# Fitting a nanobody to a strand edge and its neighbouring helix

An exposed strand edge offers backbone hydrogen bonds, but only to a partner that lines up with it. When nonpolar side chains and charged loops lie alongside, a binder must match those too. This site on an Asp23/Gls24 family envelope stress response protein from Pseudonocardiaceae poses that problem. Nothing here is measured: all structures and effects on binding are a model's predictions.

Target sequence: MSATGAEVIADAVAAAVRACPAVAGLHGGRYGEVATYLPGRAVLGVRVTDEEVSVHVVGRYPASITEIAGQVRTAVRAVVADRLVSVTVEDLAVTESRHP

Starting nanobody: QVQLVESGGGLVQAGDSLRLSCAASGRTSSIKAMAWFRQAPGKEREFVAAIFIAEEVTYYADSVRGRFTISKDNAKNTVNLRMNSLKSEDTAIYYCAAALEDDFLRIRGVEGLDYWGQGTQVTVSS

Structure prediction before any mutation:
């Protein structure tokens, strides 16, 4: 897979995962070590290899692990149909109060 | 009604890698998650890593993230912990544990685990 292919896949995966209702966001790990590094930027929380797509997410409380995993895997497989999908949940985000 | 047996502990040098395994037997279909905890001398048992079995979702303590990888064997009922870049601070008895409830927040505490193994010693010398 070319570098251009990895960039397209990482961006599409990130967008699809962010659209999941059970996902509050992507997470690059404590030190940003989980990412696809590109010229002048990084797609945090997504790592792409020829064999596997790895995503690290913050789940949206009170979604269950089943809901998070199901939504994320469905979203990633819609982008990349023929690779293993690895999902790590880094934390759960609680819905913040809105200022009245 | 679930038994857990750890293996793979030992004495290694700082910077080395080591692989722990946990074999589950008994009513293993009831297990929703498996986790590793560790206990260093004079300290409380602390969470290391967990995997949710059906979902294959993983979670790691900050102190091991990026160095340790939890996985399940495709042959069901075995969970592994690969430990890379070991430090003297990783010296501890490592315990395998299993949970019957699928609860992300509870799995990180000792009270959230229903079954425990007897532990395996990992010693990291400098």
């Amino acid at each position: 897979m070319s570098a251009t292919g990895a960039e397209v896949i990482a961006d599409a995966v990130a967008a699809a995962v962010r659209a999941c209702p059970a996902v509050a966001g992507l997470h690059g790990g404590r030190y940003g070590e989980v990412a696809t590094y590109l010229p002048g930027r990084a797609v945090l929380g997504v790592r792409v290899t020829d064999e596997e797509v790895s995503v690290h997410v913050v789940g949206r409380y009170p979604a269950s692990i089943t809901e998070i995993a199901g939504q994320v895997r469905t979203a990633v497989r819609a982008v990349v149909a023929d690779r293993l999908v690895s999902v790590t949940v880094e934390d759960l985000a609680v819905t913040e109060s809105r200022h009245p | 009604q679930v038994q857990l047996v750890e293996s793979g502990g030992g004495l290694v040098q700082a910077g080395d890698s080591l692989r722990l395994s946990c074999a589950a037997s008994g009513r293993t279909s009831s297990i929703k998650a498996m986790a590793w905890f560790r206990q260093a001398p004079g300290k409380e048992r602390e969470f290391v890593a967990a995997i949710f079995i059906a979902e294959e979702v993983t979670y790691y303590a900050d102190s091991v993230r990026g160095r340790f990888t939890i996985s399940k064997d495709n042959a069901k009922n075995t969970v592994n912990l690969r430990m890379n870049s070991l430090k003297s601070e990783d010296t501890a008895i490592y315990y395998c544990a299993a949970a019957l409830e699928d609860d992300f927040l509870r799995i990180r505490g000792v009270e959230g685990l229903d079954y425990w193994g007897q532990g395996t010693q990992v010693t990291v010398s400098s």

Numbering runs sequentially along each chain, not by an antibody scheme. Residues belong to the nanobody unless marked as the target's.

At the start, T58 in the CDR2 loop pairs its backbone with target V87 and V89. F52, E55, V57 and, from CDR3, F104 gather around target I65 on the helix. Each candidate carries one or more swaps and is compared with the incumbent, the best design so far.

## CDR2 and CDR3 around the helix and strand

Q: What does E55→P do in CDR2?

A: It makes the nanobody far less likely to bind, by the model. E55 lies against target I65, T66 and A69, hydrogen-bonds to target T66 and makes a backbone hydrogen bond with target R73. With proline, the model finds no reliable placement. Losing the polar side chain and restricting the backbone could both contribute.

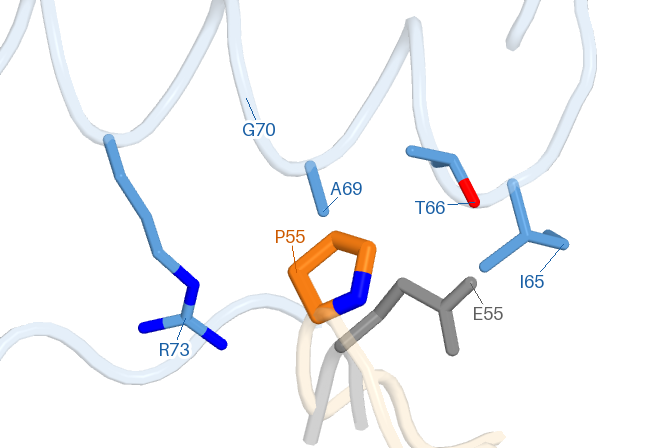
E55→P is overlaid on the earlier pose, with the old side chain gray, the new one orange, and target I65, T66, A69 and R73 blue. Each close-up shows one of several predicted models, with close polar atoms joined by dashes; the description keeps to bonds found in a majority of the models.

Q: How does L105→F in CDR3 fare?

A: The swap is predicted to be helpful, and this candidate becomes the incumbent. Both side chains rest against target L92. The broader aromatic ring may cover that nonpolar loop residue more fully.

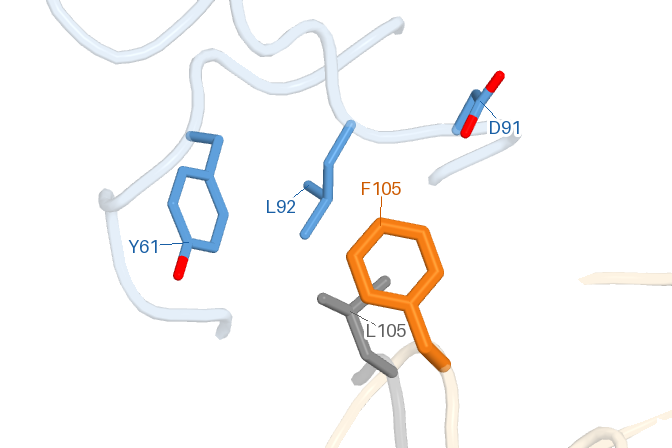
L105→F appears beside target Y61, D91 and L92.

Q: What follows from T58→S + Y59→N + F104→H + R108→D, spread over CDR2 and CDR3?

A: The predicted effect is strongly negative. In the incumbent, T58 pairs with the strand and hydrogen-bonds to target T88, while F104 nestles among target I65, V89, D91 and L92. Y59 and R108 only graze the surface. The candidate has no dependable pose. A polar histidine may suit the largely nonpolar surroundings of position 104 poorly, but no swap is isolated.

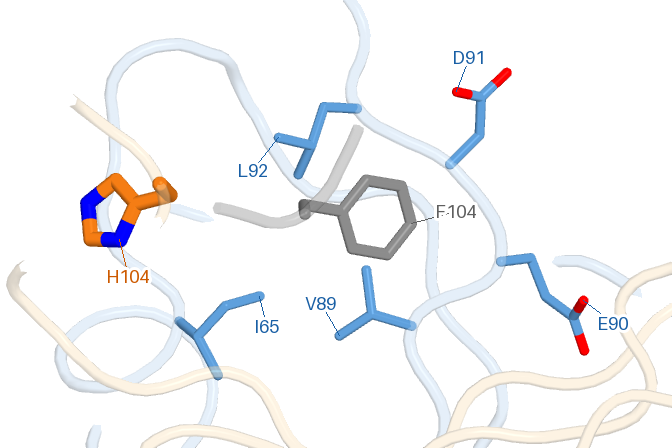
F104→H is superimposed on the earlier pose among target I65, V89, D91 and L92.

Q: What is the effect of F52→V in CDR2?

A: This is predicted to be very harmful. F52 leans on target I65, and with valine the complex becomes uncertain. The short side chain probably cannot fill the space that the ring occupies.

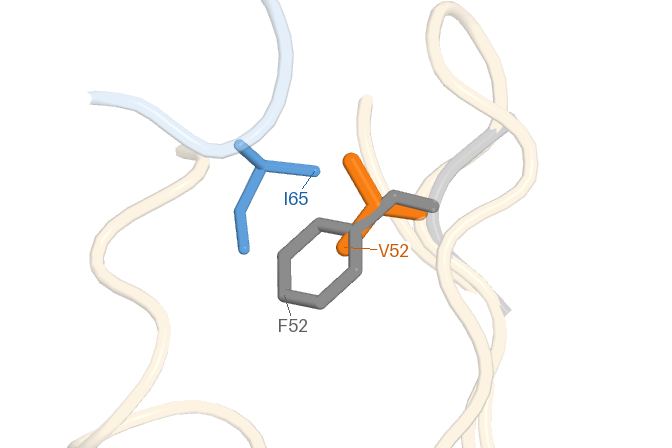
F52→V is laid over the earlier pose next to target I65.

Q: How does E55→A + V57→W + F105→N + R108→K compare?

A: By the model, binding is much less likely. Alanine cannot make the side-chain hydrogen bonds of E55, tryptophan adds bulk where V57 meets target I65, A69 and V89, and asparagine replaces the ring against target L92. R108 only brushes target D91. No convincing pose emerges, and the blame cannot be divided.

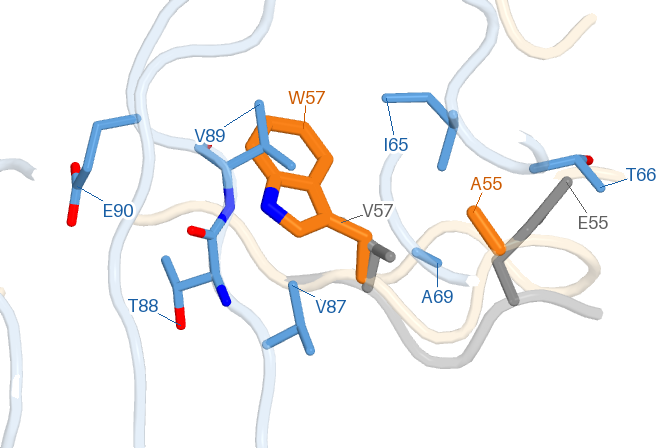
V57→W + E55→A are overlaid on the earlier pose near target I65, T66, A69 and V89.

Q: What happens with F105→R alone?

A: Its predicted effect is negative, so F105 stays. The ring contacts target L92, whereas the arginine candidate cannot be placed with confidence. A flexible, charged side chain is plausibly a poorer partner for leucine.

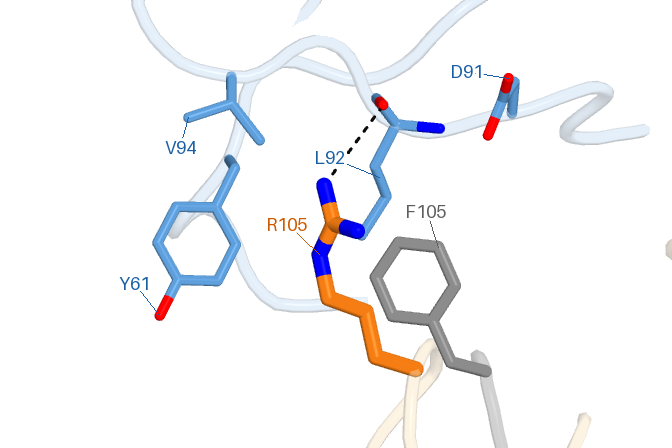
F105→R is shown with target Y61, D91, L92 and V94.

## The base of CDR3

Q: What does L113→Y, near the end of CDR3, do?

A: It makes the nanobody far more likely to bind, by the model, and joins F105 in the incumbent. Neither leucine nor tyrosine keeps steady contact with the target. Elsewhere, framework R65 gains a salt bridge to target E33. Tyrosine might alter how the loop or the whole domain sits, but the contacts do not show how.

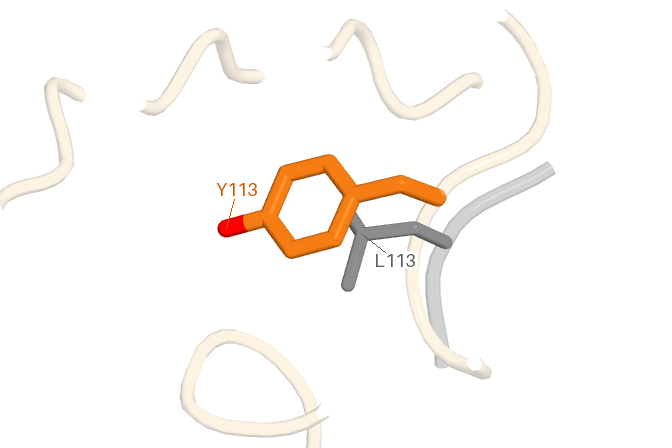
L113→Y is shown with no target residue near enough to draw.

## The central patch and its rim

Q: What comes of F52→W + E55→Q + E56→K + F104→M?

A: Together they are predicted to be very harmful. W52 still meets target I65, and Q55 and K56 keep the hydrogen bonds to the helix. However, Q55 loses target A69, and M104 loses target V89 and D91. R65 also gives up target G29 and its salt bridge to target E33. The fit seems looser in several places, with no single swap shown to be responsible.

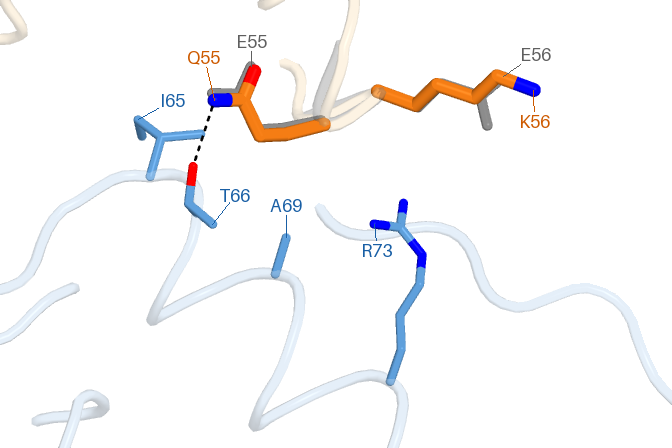
E55→Q + E56→K appear alongside target I65, T66, A69 and R73.

Q: How does M34→V + A54→S + Y59→H + D102→S, spanning all three CDRs, fare?

A: The predicted effect is positive, and all four swaps carry forward. H59 keeps tyrosine's contact with target E90 and adds a hydrogen bond to the backbone of target V89, while R65 gains contact with target H56. Positions 34, 54 and 102 make no lasting target contact in either design. The added bond at the strand edge is an attractive explanation, though H59 is not tested alone.

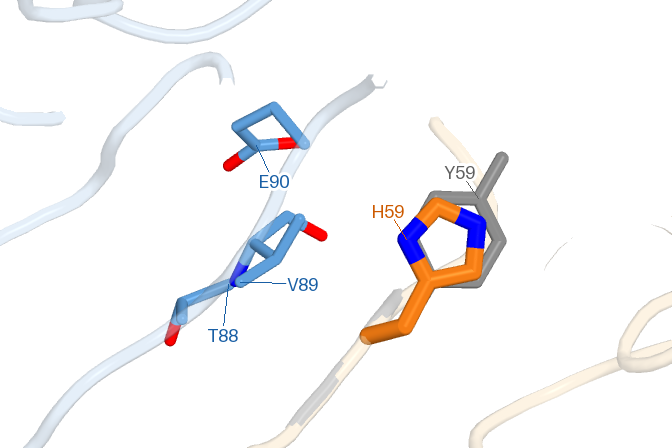
Y59→H is drawn beside target T88, V89 and E90.

Q: What does V57→F do in CDR2?

A: The candidate is much less likely to bind, by the model. Phenylalanine keeps valine's contacts with target I65, A69 and V89 and also reaches target I68 and V87, while E55 picks up target A69. Yet the salt bridges from D62 to target R30 and from R65 to target E33 disappear. Extra bulk between helix and strand may shift the nanobody, gaining local contact at the framework's expense.

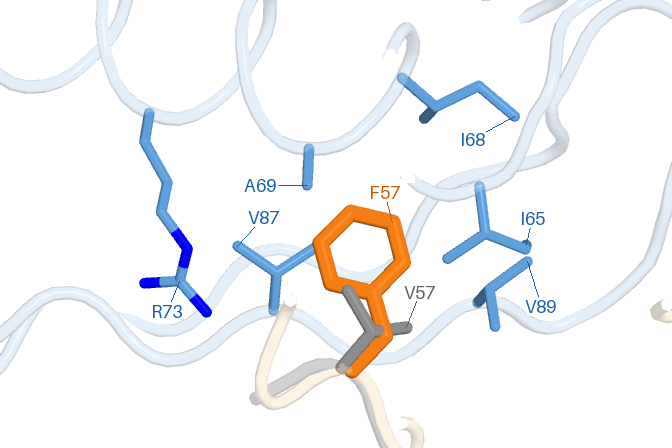
V57→F sits among target I65, I68, A69, V87 and V89.

Q: What about F52→L + E55→P + V57→D + F104→A?

A: This set has a strongly negative predicted effect. All four original residues touch target I65, and without them the model settles on no clear arrangement. Likely contributors are the missing rings, a charge in a nonpolar spot, and a proline already unfavourable by itself.

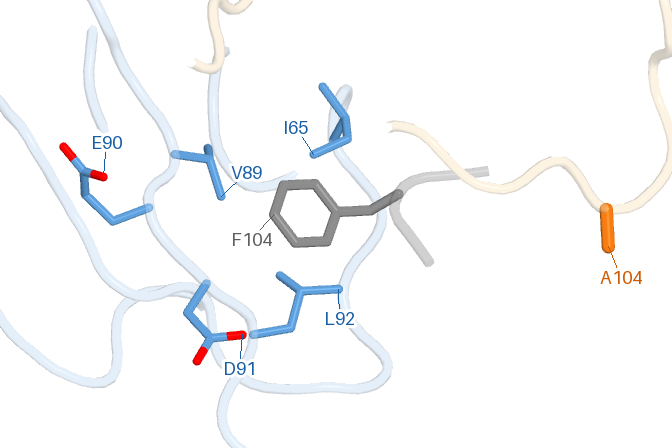
F104→A is placed on the earlier pose with target I65, V89, D91 and L92.

Q: And F52→L by itself?

A: It is predicted to be very harmful too. With the ring against target I65 replaced, no trustworthy pose remains. Since valine fares similarly, nonpolar character alone seems insufficient, and the ring's size or flat shape probably matters.

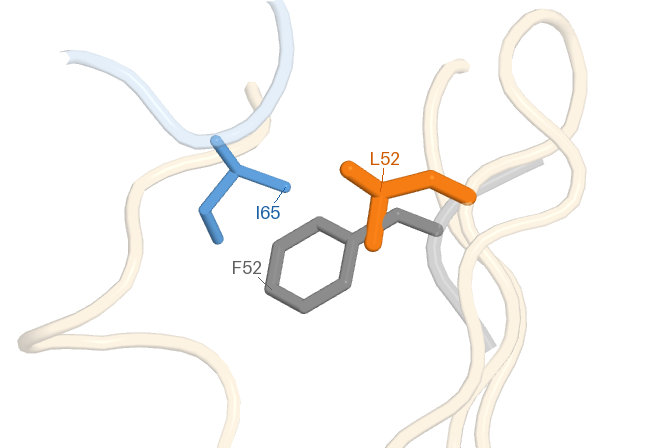
F52→L is shown next to target I65.

Q: What results from E56→P + H59→Y + E101→Q + D103→S?

A: Binding becomes far less likely, by the model. In the incumbent, E56 makes a backbone hydrogen bond with target R73 and H59 bonds to target V89, while E101 and D103 in CDR3 have no stable target partner. The candidate's placement is unresolved. Proline may distort CDR2, but the other swaps could also contribute.

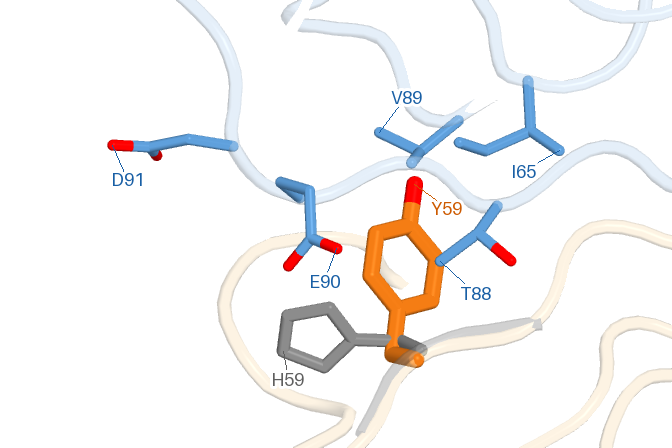
H59→Y is overlaid on the earlier pose near target T88, V89 and E90.

Q: How does E56→V in CDR2 compare?

A: It is predicted to be harmless but offers no clear gain, so the incumbent keeps E56. Valine preserves the backbone hydrogen bond with target R73, although R65 loses touch with target H56. A contact made through the main chain plausibly leaves some freedom in the side chain.

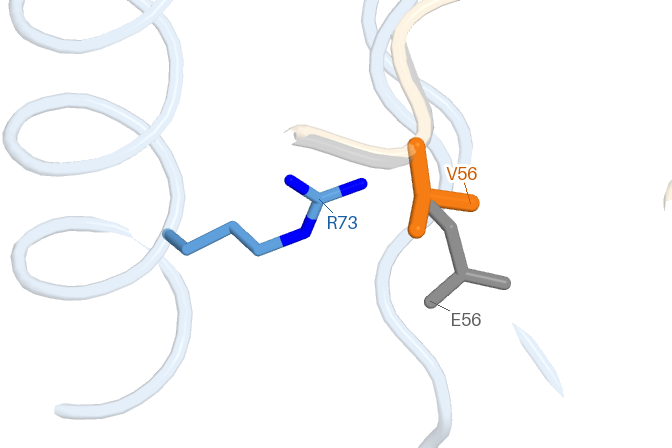
E56→V appears with target R73.

## The strand edge and adjoining loops

Q: What does V34→M + S54→R + H59→Y + F105→R do?

A: The predicted effect is sharply negative. Y59 still touches target E90 but lacks the hydrogen bond to target V89. F105 now lies against target Y61 and L92, whereas R105 only skims target Y61 and V94. Positions 34 and 54 still make no steady contact, and R65 loses target H56. Arginine's earlier result at 105 suggests that it explains part of the decline.

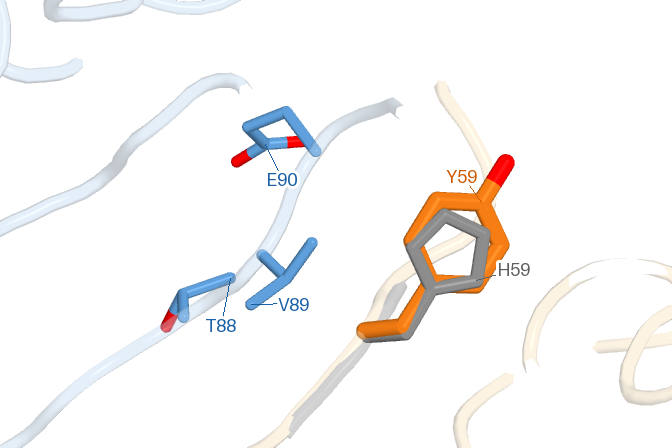
H59→Y is drawn against target T88, V89 and E90.

Q: What happens with F104→Y in CDR3?

A: The added hydroxyl is predicted to be very harmful. Tyrosine stays against target V89, D91 and L92 and gains hydrogen bonds to the backbone of target E90 and D91. However, it loses target I65, and R65 loses target H56. Satisfying the hydroxyl may draw the ring away from the helix, at a cost the new bonds do not repay.

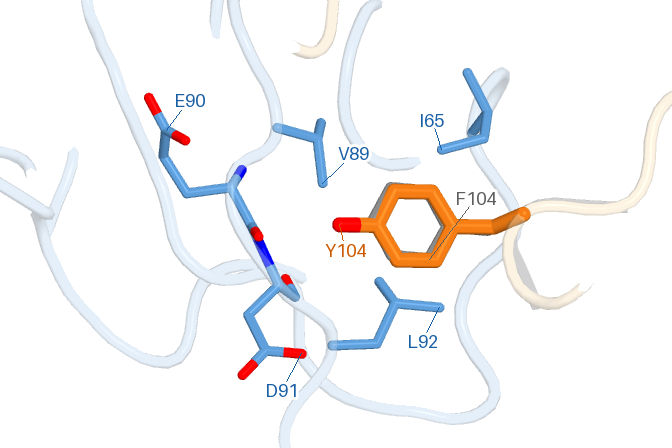
F104→Y is shown among target I65, V89, E90, D91 and L92.

## The whole interface

The best design carries M34→V + A54→S + Y59→H + D102→S + L105→F + L113→Y. By the model, it is far more likely to bind than the starting nanobody, and its interface is confidently predicted.

Final sequence: QVQLVESGGGLVQAGDSLRLSCAASGRTSSIKAVAWFRQAPGKEREFVAAIFISEEVTHYADSVRGRFTISKDNAKNTVNLRMNSLKSEDTAIYYCAAALESDFFRIRGVEGYDYWGQGTQVTVSS

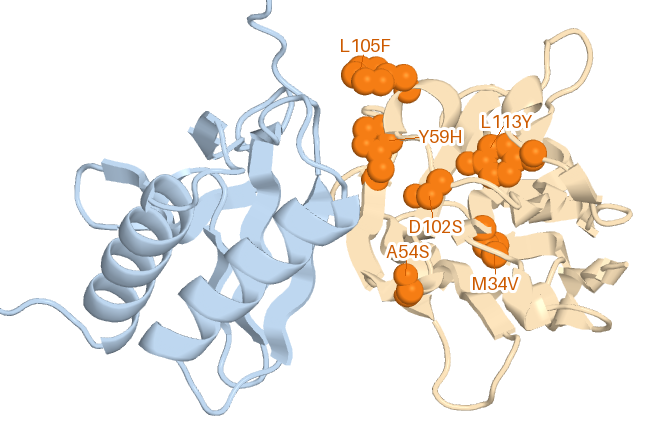
The final complex shows the target in pale blue and the nanobody in pale orange, with side chains changed from the start as orange spheres.

The predictions favour a closely fitted nonpolar cluster around target I65, with phenylalanine at 52 and 104 and a compact valine at 57, plus another phenylalanine at 105 against target Y61 and L92. Around it, T58 and H59 hydrogen-bond to the strand, E55 bonds to the helix, and framework D62 and R65 pair with opposite charges on target R30, E33 and E90. Position 56 tolerates valine, and tyrosine is favoured at 113 despite having no steady target contact.

They disfavour smaller aliphatic residues at 52, proline at 55, a bulky ring at 57, a hydroxyl on the ring at 104 and arginine at 105. In these models, new contacts are a poor trade when they disturb the cluster or the framework's salt bridges.